# Mutating a nanobody against MsrB

Our target is bacterial peptide methionine sulfoxide reductase MsrB.

Here is its sequence: MPRQDEAVAQDKSGDVEKVTIVEVASDGTTKGAVTVDKVVRTKEEWKERLTDEQYYVTREKGTERAFTGKYNKHYEDGVYKCIGCGTPLFASGTKYESGTGWPSFYEPVAEENIDEKMDLSYGMIRTEVLCKRCDAHLGHVFTDGPQPTGLRYCMNSASLDFEPEKKAPSEK

And here is the starting nanobody, numbered sequentially along the chain: QLQLVESGGGLVQAGGSLRLSCTASGSTANMGWFRQGPGKEREFVAYINLFRGKTYYADSVKGRFTISRDNAKNTLYLQMNSLKSEDTAVYYCAAQDKNDGDKQVWGKGTRVTVSS

In silico complex, binder last:
């Protein structure tokens, strides 16, 4: 008899929550929208998959210390994906230096790939940004960003996983 | 300097209605209402997101209060219906500065008293 712990959720596999996300190539160009299963895991499953810092940030809504994240001064061409589920979130072309000590972007690859929620922590009325597919906490969005959007998506490096752009070997 | 001025508070009988206003002197991003009742900590009431207009409410006020914003008048509103004695509080407007996301300002508050 198969295990029935999280298999109750698999007994409901026909009822698994679906979300629409936009897939992108490693250069950030859109491949189109797809409907996929939402990624839902237990706390224990997330702890096995994530480092302590990644878990703290993405599952406990923690914030990495300013100027310490590996993507703060990172400007290589490619796509930043959700560390939890691999959903593409931000393209390198929208990354800019904000001076805040956190990686900052002026727009996501697609609005479908993120969610927004109210965040009242620290007596502030901020807007939390989450991954659409796995609900990972990513950071916050502000309106003090640059053109063309005026937005600053202020993200934790620990929530992101960078995929470099695949370029044809030049001179081949 | 961004400043917020609330108005519209007063004395009202239970079951009655009031509309609070909050006028901002400059550009704002997210805005909301908080309240502090007698002997209580300040608590969240309602919030409106700038770029999507999405609204959020404390469970204690859902269905009775409506937050709205008039961008032309740079004014935030709180329509309060079906008022209860537990709604008695000083109501504070809060706003993020649109041009500095680390800066949030508060109004001086407007008093609402709900009598039974």
């Amino acid at each position: 008899m198969p295990r029935q712990d999280e298999a109750v959720a698999q007994d409901k596999s026909g009822d698994v929550e679906k979300v629409t996300i936009v897939e992108v190539a490693s250069d950030g160009t859109t491949k189109g929208a797809v409907t996929v299963d939402k990624v839902v895991r237990t706390k224990e499953e997330w702890k096995e998959r994530l480092t302590d810092e990644q878990y703290y940030v993405t599952r406990e809504k923690g914030t990495e210390r300013a100027f310490t994240g590996k993507y703060n001064k990172h400007y290589e061409d490619g796509v930043y994906k959700c560390i939890g589920c691999g959903t593409p979130l931000f393209a390198s072309g929208t990354k800019y230096e904000s001076g805040t000590g956190w990686p900052s972007f002026y727009e996501p690859v697609a609005e479908e790939n993120i969610d927004e929620k109210m965040d009242l922590s620290y007596g502030m009325i901020r807007t939390e940004v989450l991954c659409k597919r796995c609900d990972a906490h990513l950071g916050h969005v502000f309106t003090d960003g640059p053109q063309p959007t005026g937005l600053r998506y202020c993200m934790n490096s620990a929530s992101l996983d960078f995929e470099p752009e695949k370029k044809a070997p030049s001179e081949k | 300097q961004l400043q917020l001025v609330e108005s519209g508070g007063g004395l009202v009988q239970a079951g009655g209605s009031l509309r609070l206003s909050c006028t901002a002197s400059g550009s704002t991003a997210n805005m909301g209402w908080f309240r502090q009742g007698p002997g209580k900590e300040r608590e969240f009431v309602a919030y409106i997101n700038l770029f999507r207009g999405k609204t959020y409410y404390a469970d204690s006020v859902k269905g009775r209060f409506t937050i709205s914003r008039d961008n032309a008048k740079n004014t935030l509103y709180l329509q309060m219906n079906s008022l209860k004695s537990e709604d008695t509080a000083v109501y504070y407007c809060a706003a993020q500065d649109k041009n500095d996301g680390d800066k949030q300002v508060w109004g001086k508050g407007t008093r609402v008293t709900v009598s039974s």

Every structure and binding effect we discuss is computed, and none is measured.

## 1. Asn30Pro + Gln104Asn

Let's begin with two binder residues: Asn30 hydrogen-bonds to the target's Thr127 and Ile125 backbone, and Gln104 to the target backbone at Gly123 and Ile125. Mutating them to proline and asparagine is predicted to destabilize the complex severely.

No reliable pose emerges. Proline may distort the loop, though we can't separate the two mutations. The starting design remains the current lead.

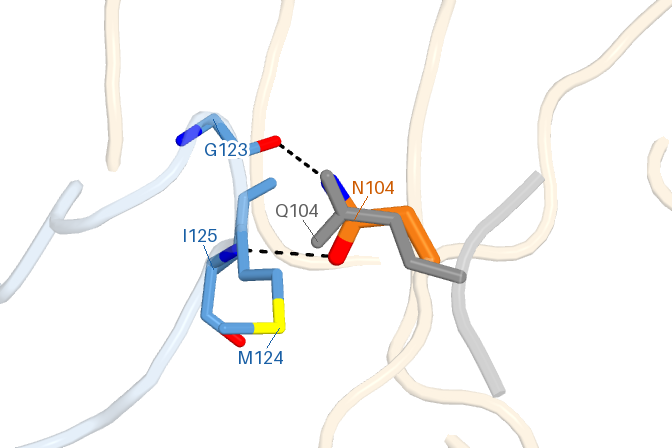
Gln104Asn beside target Gly123, Met124 and Ile125, with the old side chain gray, the new one orange and target residues blue. In every panel, a dashed line is a polar contact in that particular model; the text counts only contacts that most of the models share.

## 2. Gln96Trp + Lys98Asn

Binder Gln96 only grazes target Ile125, Arg126 and Phe142, while binder Lys98 bonds through its backbone to target Thr143. For this variant, we'd expect weaker binding than the current lead's.

The binder can't be placed with confidence. Perhaps tryptophan is too bulky here, or the loop needs its lysine. We keep neither mutation.

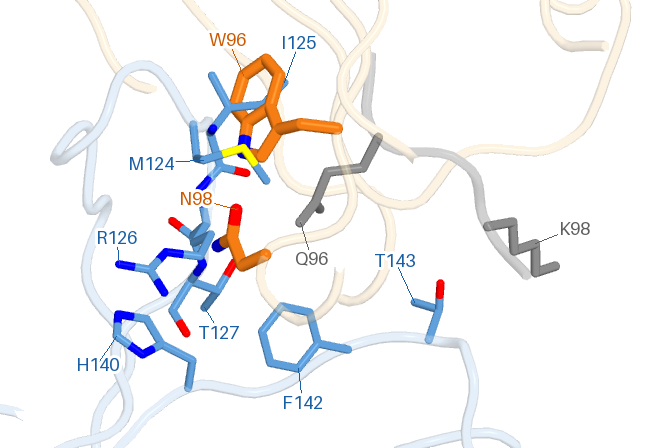
Gln96Trp + Lys98Asn, laid onto the earlier pose, near target Ile125, Arg126, Phe142 and Thr143.

## 3. Arg52Tyr + Gln104Met

Binder Arg52 forms salt bridges with target Glu111 and Glu116, and binder Gln104, remember, holds the target backbone. Engineered into the current lead, these mutations sharply loosen predicted binding.

We get no trustworthy structure. Tyrosine lacks the positive charge and methionine lacks the amide, so either loss could matter. Both are dropped.

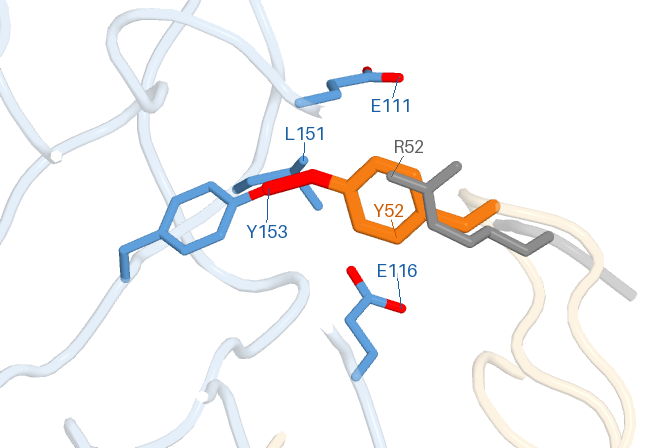
Arg52Tyr with target Glu111, Glu116, Leu151 and Tyr153.

## 4. Tyr47Leu + Gly101Glu

Binder Tyr47 rests against target Met118 and Ile125 and hydrogen-bonds to Thr127. The backbone of binder Gly101 bonds to target Asp144. Introduce this pair and you get a steep decline in modelled binding.

The pose is uncertain, but a glutamate beside that aspartate would plausibly be repelled, and the leucine may contribute too. The current lead stands.

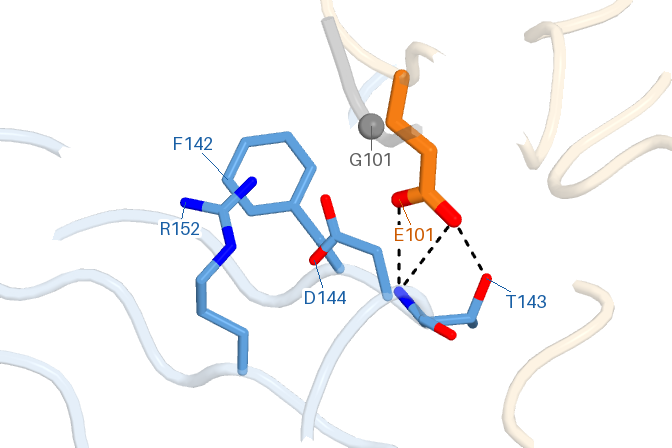
Gly101Glu near target Phe142, Thr143, Asp144 and Arg152.

## 5. Asn30Leu + Phe51Trp

We return to binder Asn30, with its bonds to target Ile125 and Thr127, and add binder Phe51, which touches target Glu116, Val141, Thr143 and Leu151. The predicted effect on binding is positive.

Leu30 gives up the hydrogen bonds and lies against target Ile125 and Arg126, while Trp51 covers target Thr127 and Thr143. Elsewhere, binder Gln96 gains a bond to the target's Ile125 backbone, and binder Tyr47 loses its hydrogen bond. Nonpolar packing may outweigh the lost polar contacts. We carry both mutations forward.

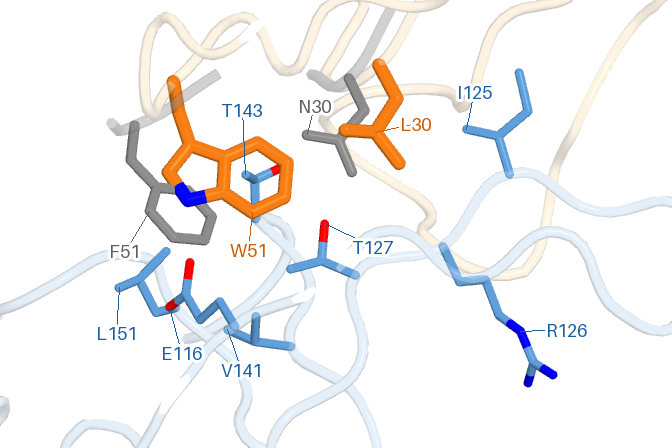
Asn30Leu + Phe51Trp among target residues including Ile125, Arg126, Thr127 and Thr143.

## 6. Ala29Ser + Trp51Phe

Binder Ala29 and Trp51 both touch target Thr143, and the tryptophan also reaches target Thr127. This pair leaves the computed stability of the complex about unchanged.

Ser29 keeps the alanine's contact, and Phe51 meets target Val141 and Thr143. Either aromatic seems to serve, hinting that Leu30 drove the previous gain, although no variant isolates it. We stay with Ala29 and Trp51.

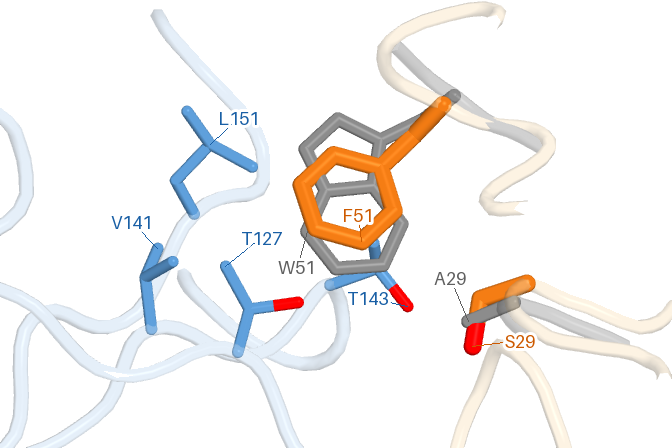
Ala29Ser + Trp51Phe with target Thr127, Val141, Thr143 and Leu151.

## 7. Arg52His + Asp100Met

In the current lead, Arg52 pairs with target Glu116 and hydrogen-bonds to target Tyr153. Binder Asp100 sits near the like-charged target Asp144. Here we'd expect binding to be far weaker than the current lead's.

There is no dependable pose. Histidine is shorter and mostly neutral, so losing the salt bridge probably costs more than any relief from repulsion. We discard the pair.

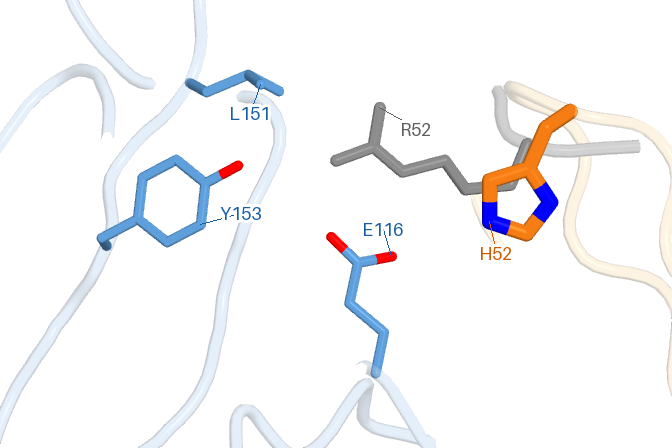
Arg52His, laid onto the earlier pose, with target Glu116, Leu151 and Tyr153.

## 8. Thr55Ile + Gln104Asn

Binder Thr55 makes no lasting contact with the target. Binder Gln104 touches target Met124 and bonds to the backbone on either side of it. Built into the current lead, these mutations tighten predicted binding.

Asn104 loses the bond to target Gly123, keeps the one to Ile125, and nestles against both Met124 and Ile125. Binder Trp51 now reaches target Leu151, while binder Ile55 stays off the interface. The shorter amide may fit more snugly, but the isoleucine could act indirectly. Both go forward, and proline now looks the likelier culprit in our first variant.

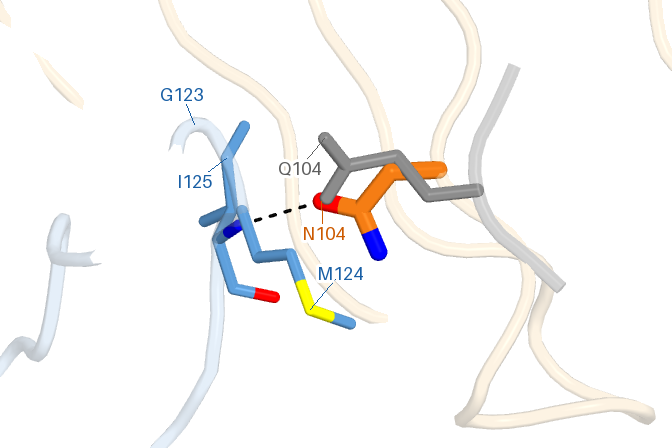
Gln104Asn alongside target Gly123, Met124 and Ile125.

## 9. Tyr47Phe + Lys98Ile

Binder Tyr47 leans on target Met118 and Ile125, and binder Lys98 has its backbone bond to target Thr143. Make both mutations and you get a large drop in expected binding.

Phe47 keeps both of the ring's contacts, but Ile98 loses the bond and only brushes target Thr143 and Asp144. That points toward position 98 without proving it. Neither is kept.

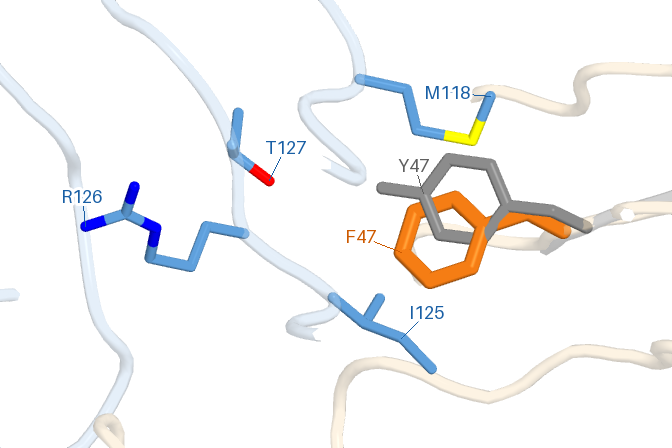
Tyr47Phe with target Met118, Ile125, Arg126 and Thr127.

## 10. Lys98Arg

Now we mutate binder Lys98 alone, the residue whose backbone holds target Thr143. The effect of arginine on modelled binding is negative.

Notice that both the charge and the backbone bond survive, so the contacts don't explain this one. Lysine stays.

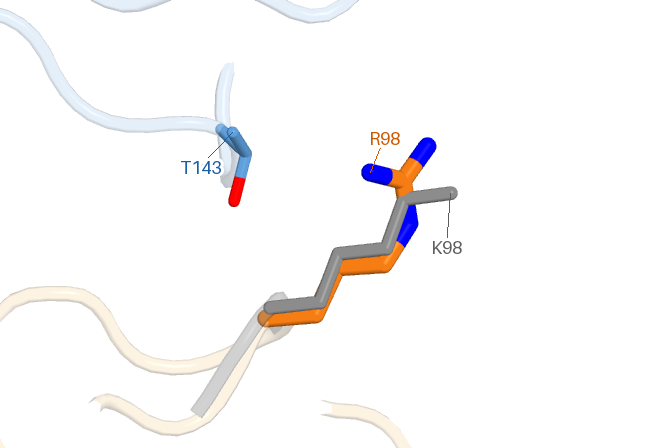
Lys98Arg beside target Thr143.

## 11. Gln96Val

Binder Gln96 hydrogen-bonds to the backbone of target Ile125. Valine here is predicted to destabilize the complex greatly.

It touches that isoleucine, but its side chain can't make the bond. Farther along the loop, binder Gly101 also lets go of target Asp144, so the glutamine may help seat the whole loop. We retain it.

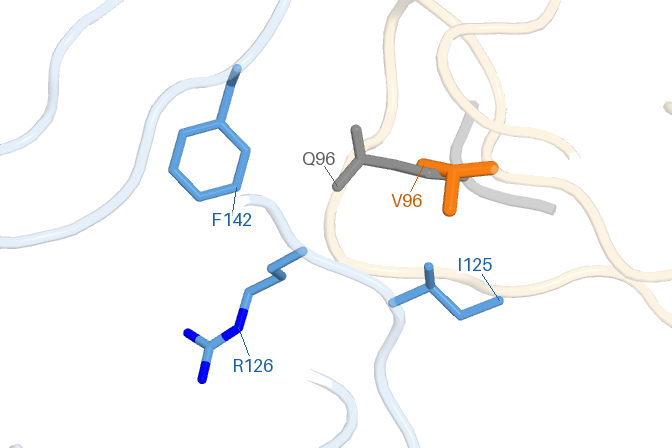
Gln96Val with target Ile125, Arg126 and Phe142.

## 12. Ala29Gln

Binder Ala29 sets its methyl group near target Thr143. With glutamine, we'd expect weaker binding than the current lead's.

Gln29 keeps that contact and adds a bond to the backbone of target Thr149. However, binder Lys98 loses its bond to target Thr143, and binder Leu30 leaves target Arg126. The longer side chain may nudge the binder out of position, and we keep alanine.

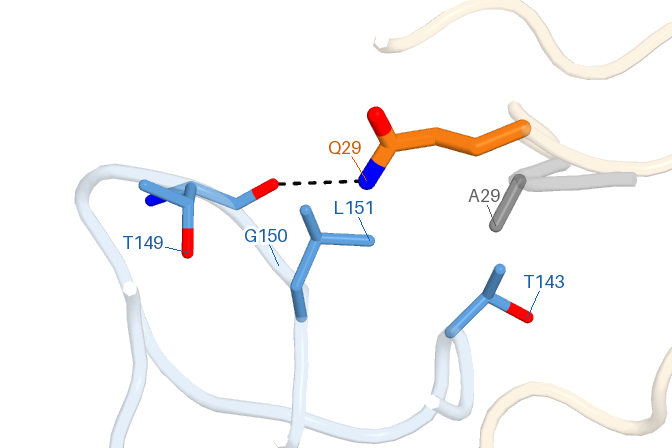
Ala29Gln, with the old binder laid onto the new pose, near target Thr143, Thr149, Gly150 and Leu151.

## 13. Asp97Lys + Asn104Ile

Binder Asp97 hardly reaches target Thr143, while binder Asn104 contacts target Met124 and bonds to the Ile125 backbone. Placed in the current lead, these mutations loosen predicted binding dramatically.

Ile104 retains only packing with target Ile125, and Lys97 finds no steady partner. The bond from binder Lys98 to target Thr143 goes too. The missing amide, the charge reversal or both could be responsible. We take neither forward.

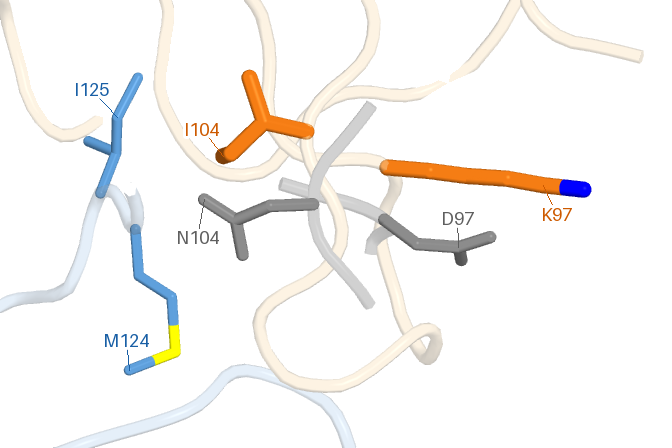
Asp97Lys + Asn104Ile with target Met124 and Ile125.

## 14. Lys98His

Back to binder Lys98 and its backbone bond to target Thr143. Introduce histidine and you get a major decline in computed binding.

With no convincing pose, we can only guess that the ring disturbs a loop shape that flexible lysine allows. The current lead is unchanged.

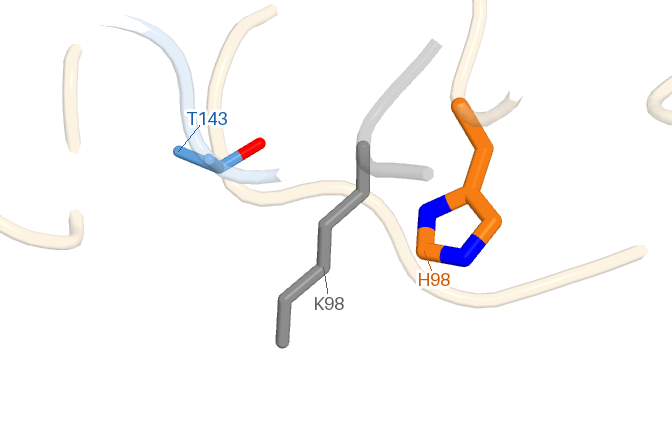
Lys98His next to target Thr143.

## 15. Tyr47Val

Binder Tyr47 spans target Met118 and Ile125. The predicted effect of valine on binding is positive.

Val47 touches only target Met118. Binder Trp106 gains a bond to the backbone of target Gly123, while binder Leu30 loses contact with target Arg126. A smaller side chain may let the surfaces settle differently, and the tyrosine had already lost its hydrogen bond. Our earlier leucine came with Gly101Glu, so it isn't a clean comparison. We keep valine.

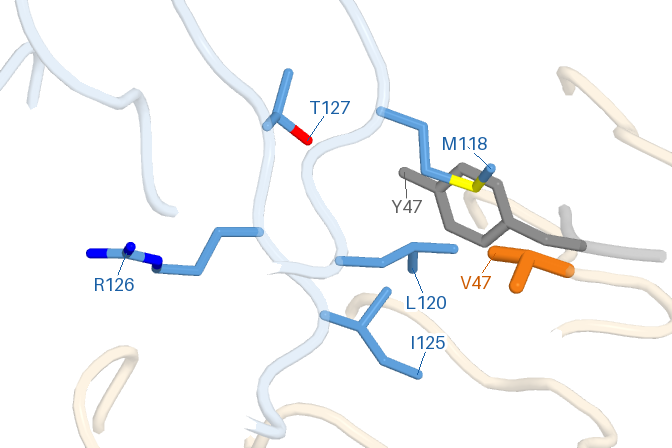
Tyr47Val with target Met118, Leu120, Ile125, Arg126 and Thr127.

## What this target asks of a binder

The best design carries Asn30Leu + Tyr47Val + Phe51Trp + Thr55Ile + Gln104Asn. It has a confidently modelled interface and is predicted to bind far better than the start.

Here is its sequence: QLQLVESGGGLVQAGGSLRLSCTASGSTALMGWFRQGPGKEREFVAVINLWRGKIYYADSVKGRFTISRDNAKNTLYLQMNSLKSEDTAVYYCAAQDKNDGDKNVWGKGTRVTVSS

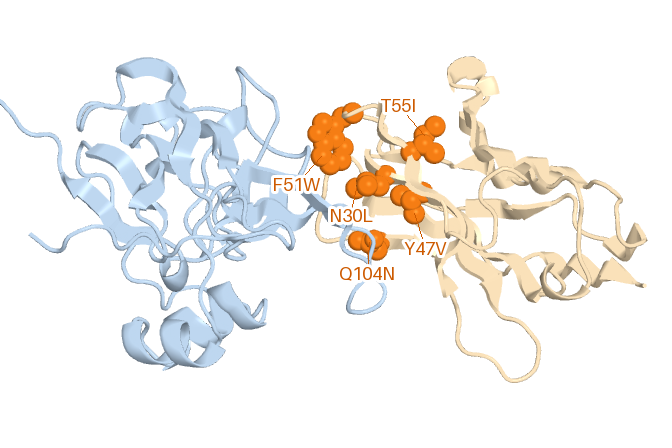
The final complex, with the target pale blue, the binder pale orange and the mutated side chains as orange spheres.

So what do the predictions favor? First, nonpolar cover for target Met118, Leu120 and Ile125, supplied by binder Leu30, Phe34, Phe44, Val47 and Tyr56. Beside target Thr143, they favor a small residue at binder position 29 and an aromatic at 51.

Second, they favor hydrogen bonds to the target backbone: amides at binder positions 96 and 104 for target Ile125, and binder Trp106 for target Gly123.

Third, they favor binder Arg52 facing target Glu116 and Tyr153, along with binder Lys98 and Gly101, whose backbones hold target Thr143 and Asp144.

As for what to avoid in the binder, every replacement tried for Lys98 fares worse, even arginine, as do Gln96Val and Ala29Gln. On the weaker evidence of paired mutations, the predictions also discourage proline at 30, an uncharged residue at 52, an acid at 101 and a purely nonpolar side chain at 104.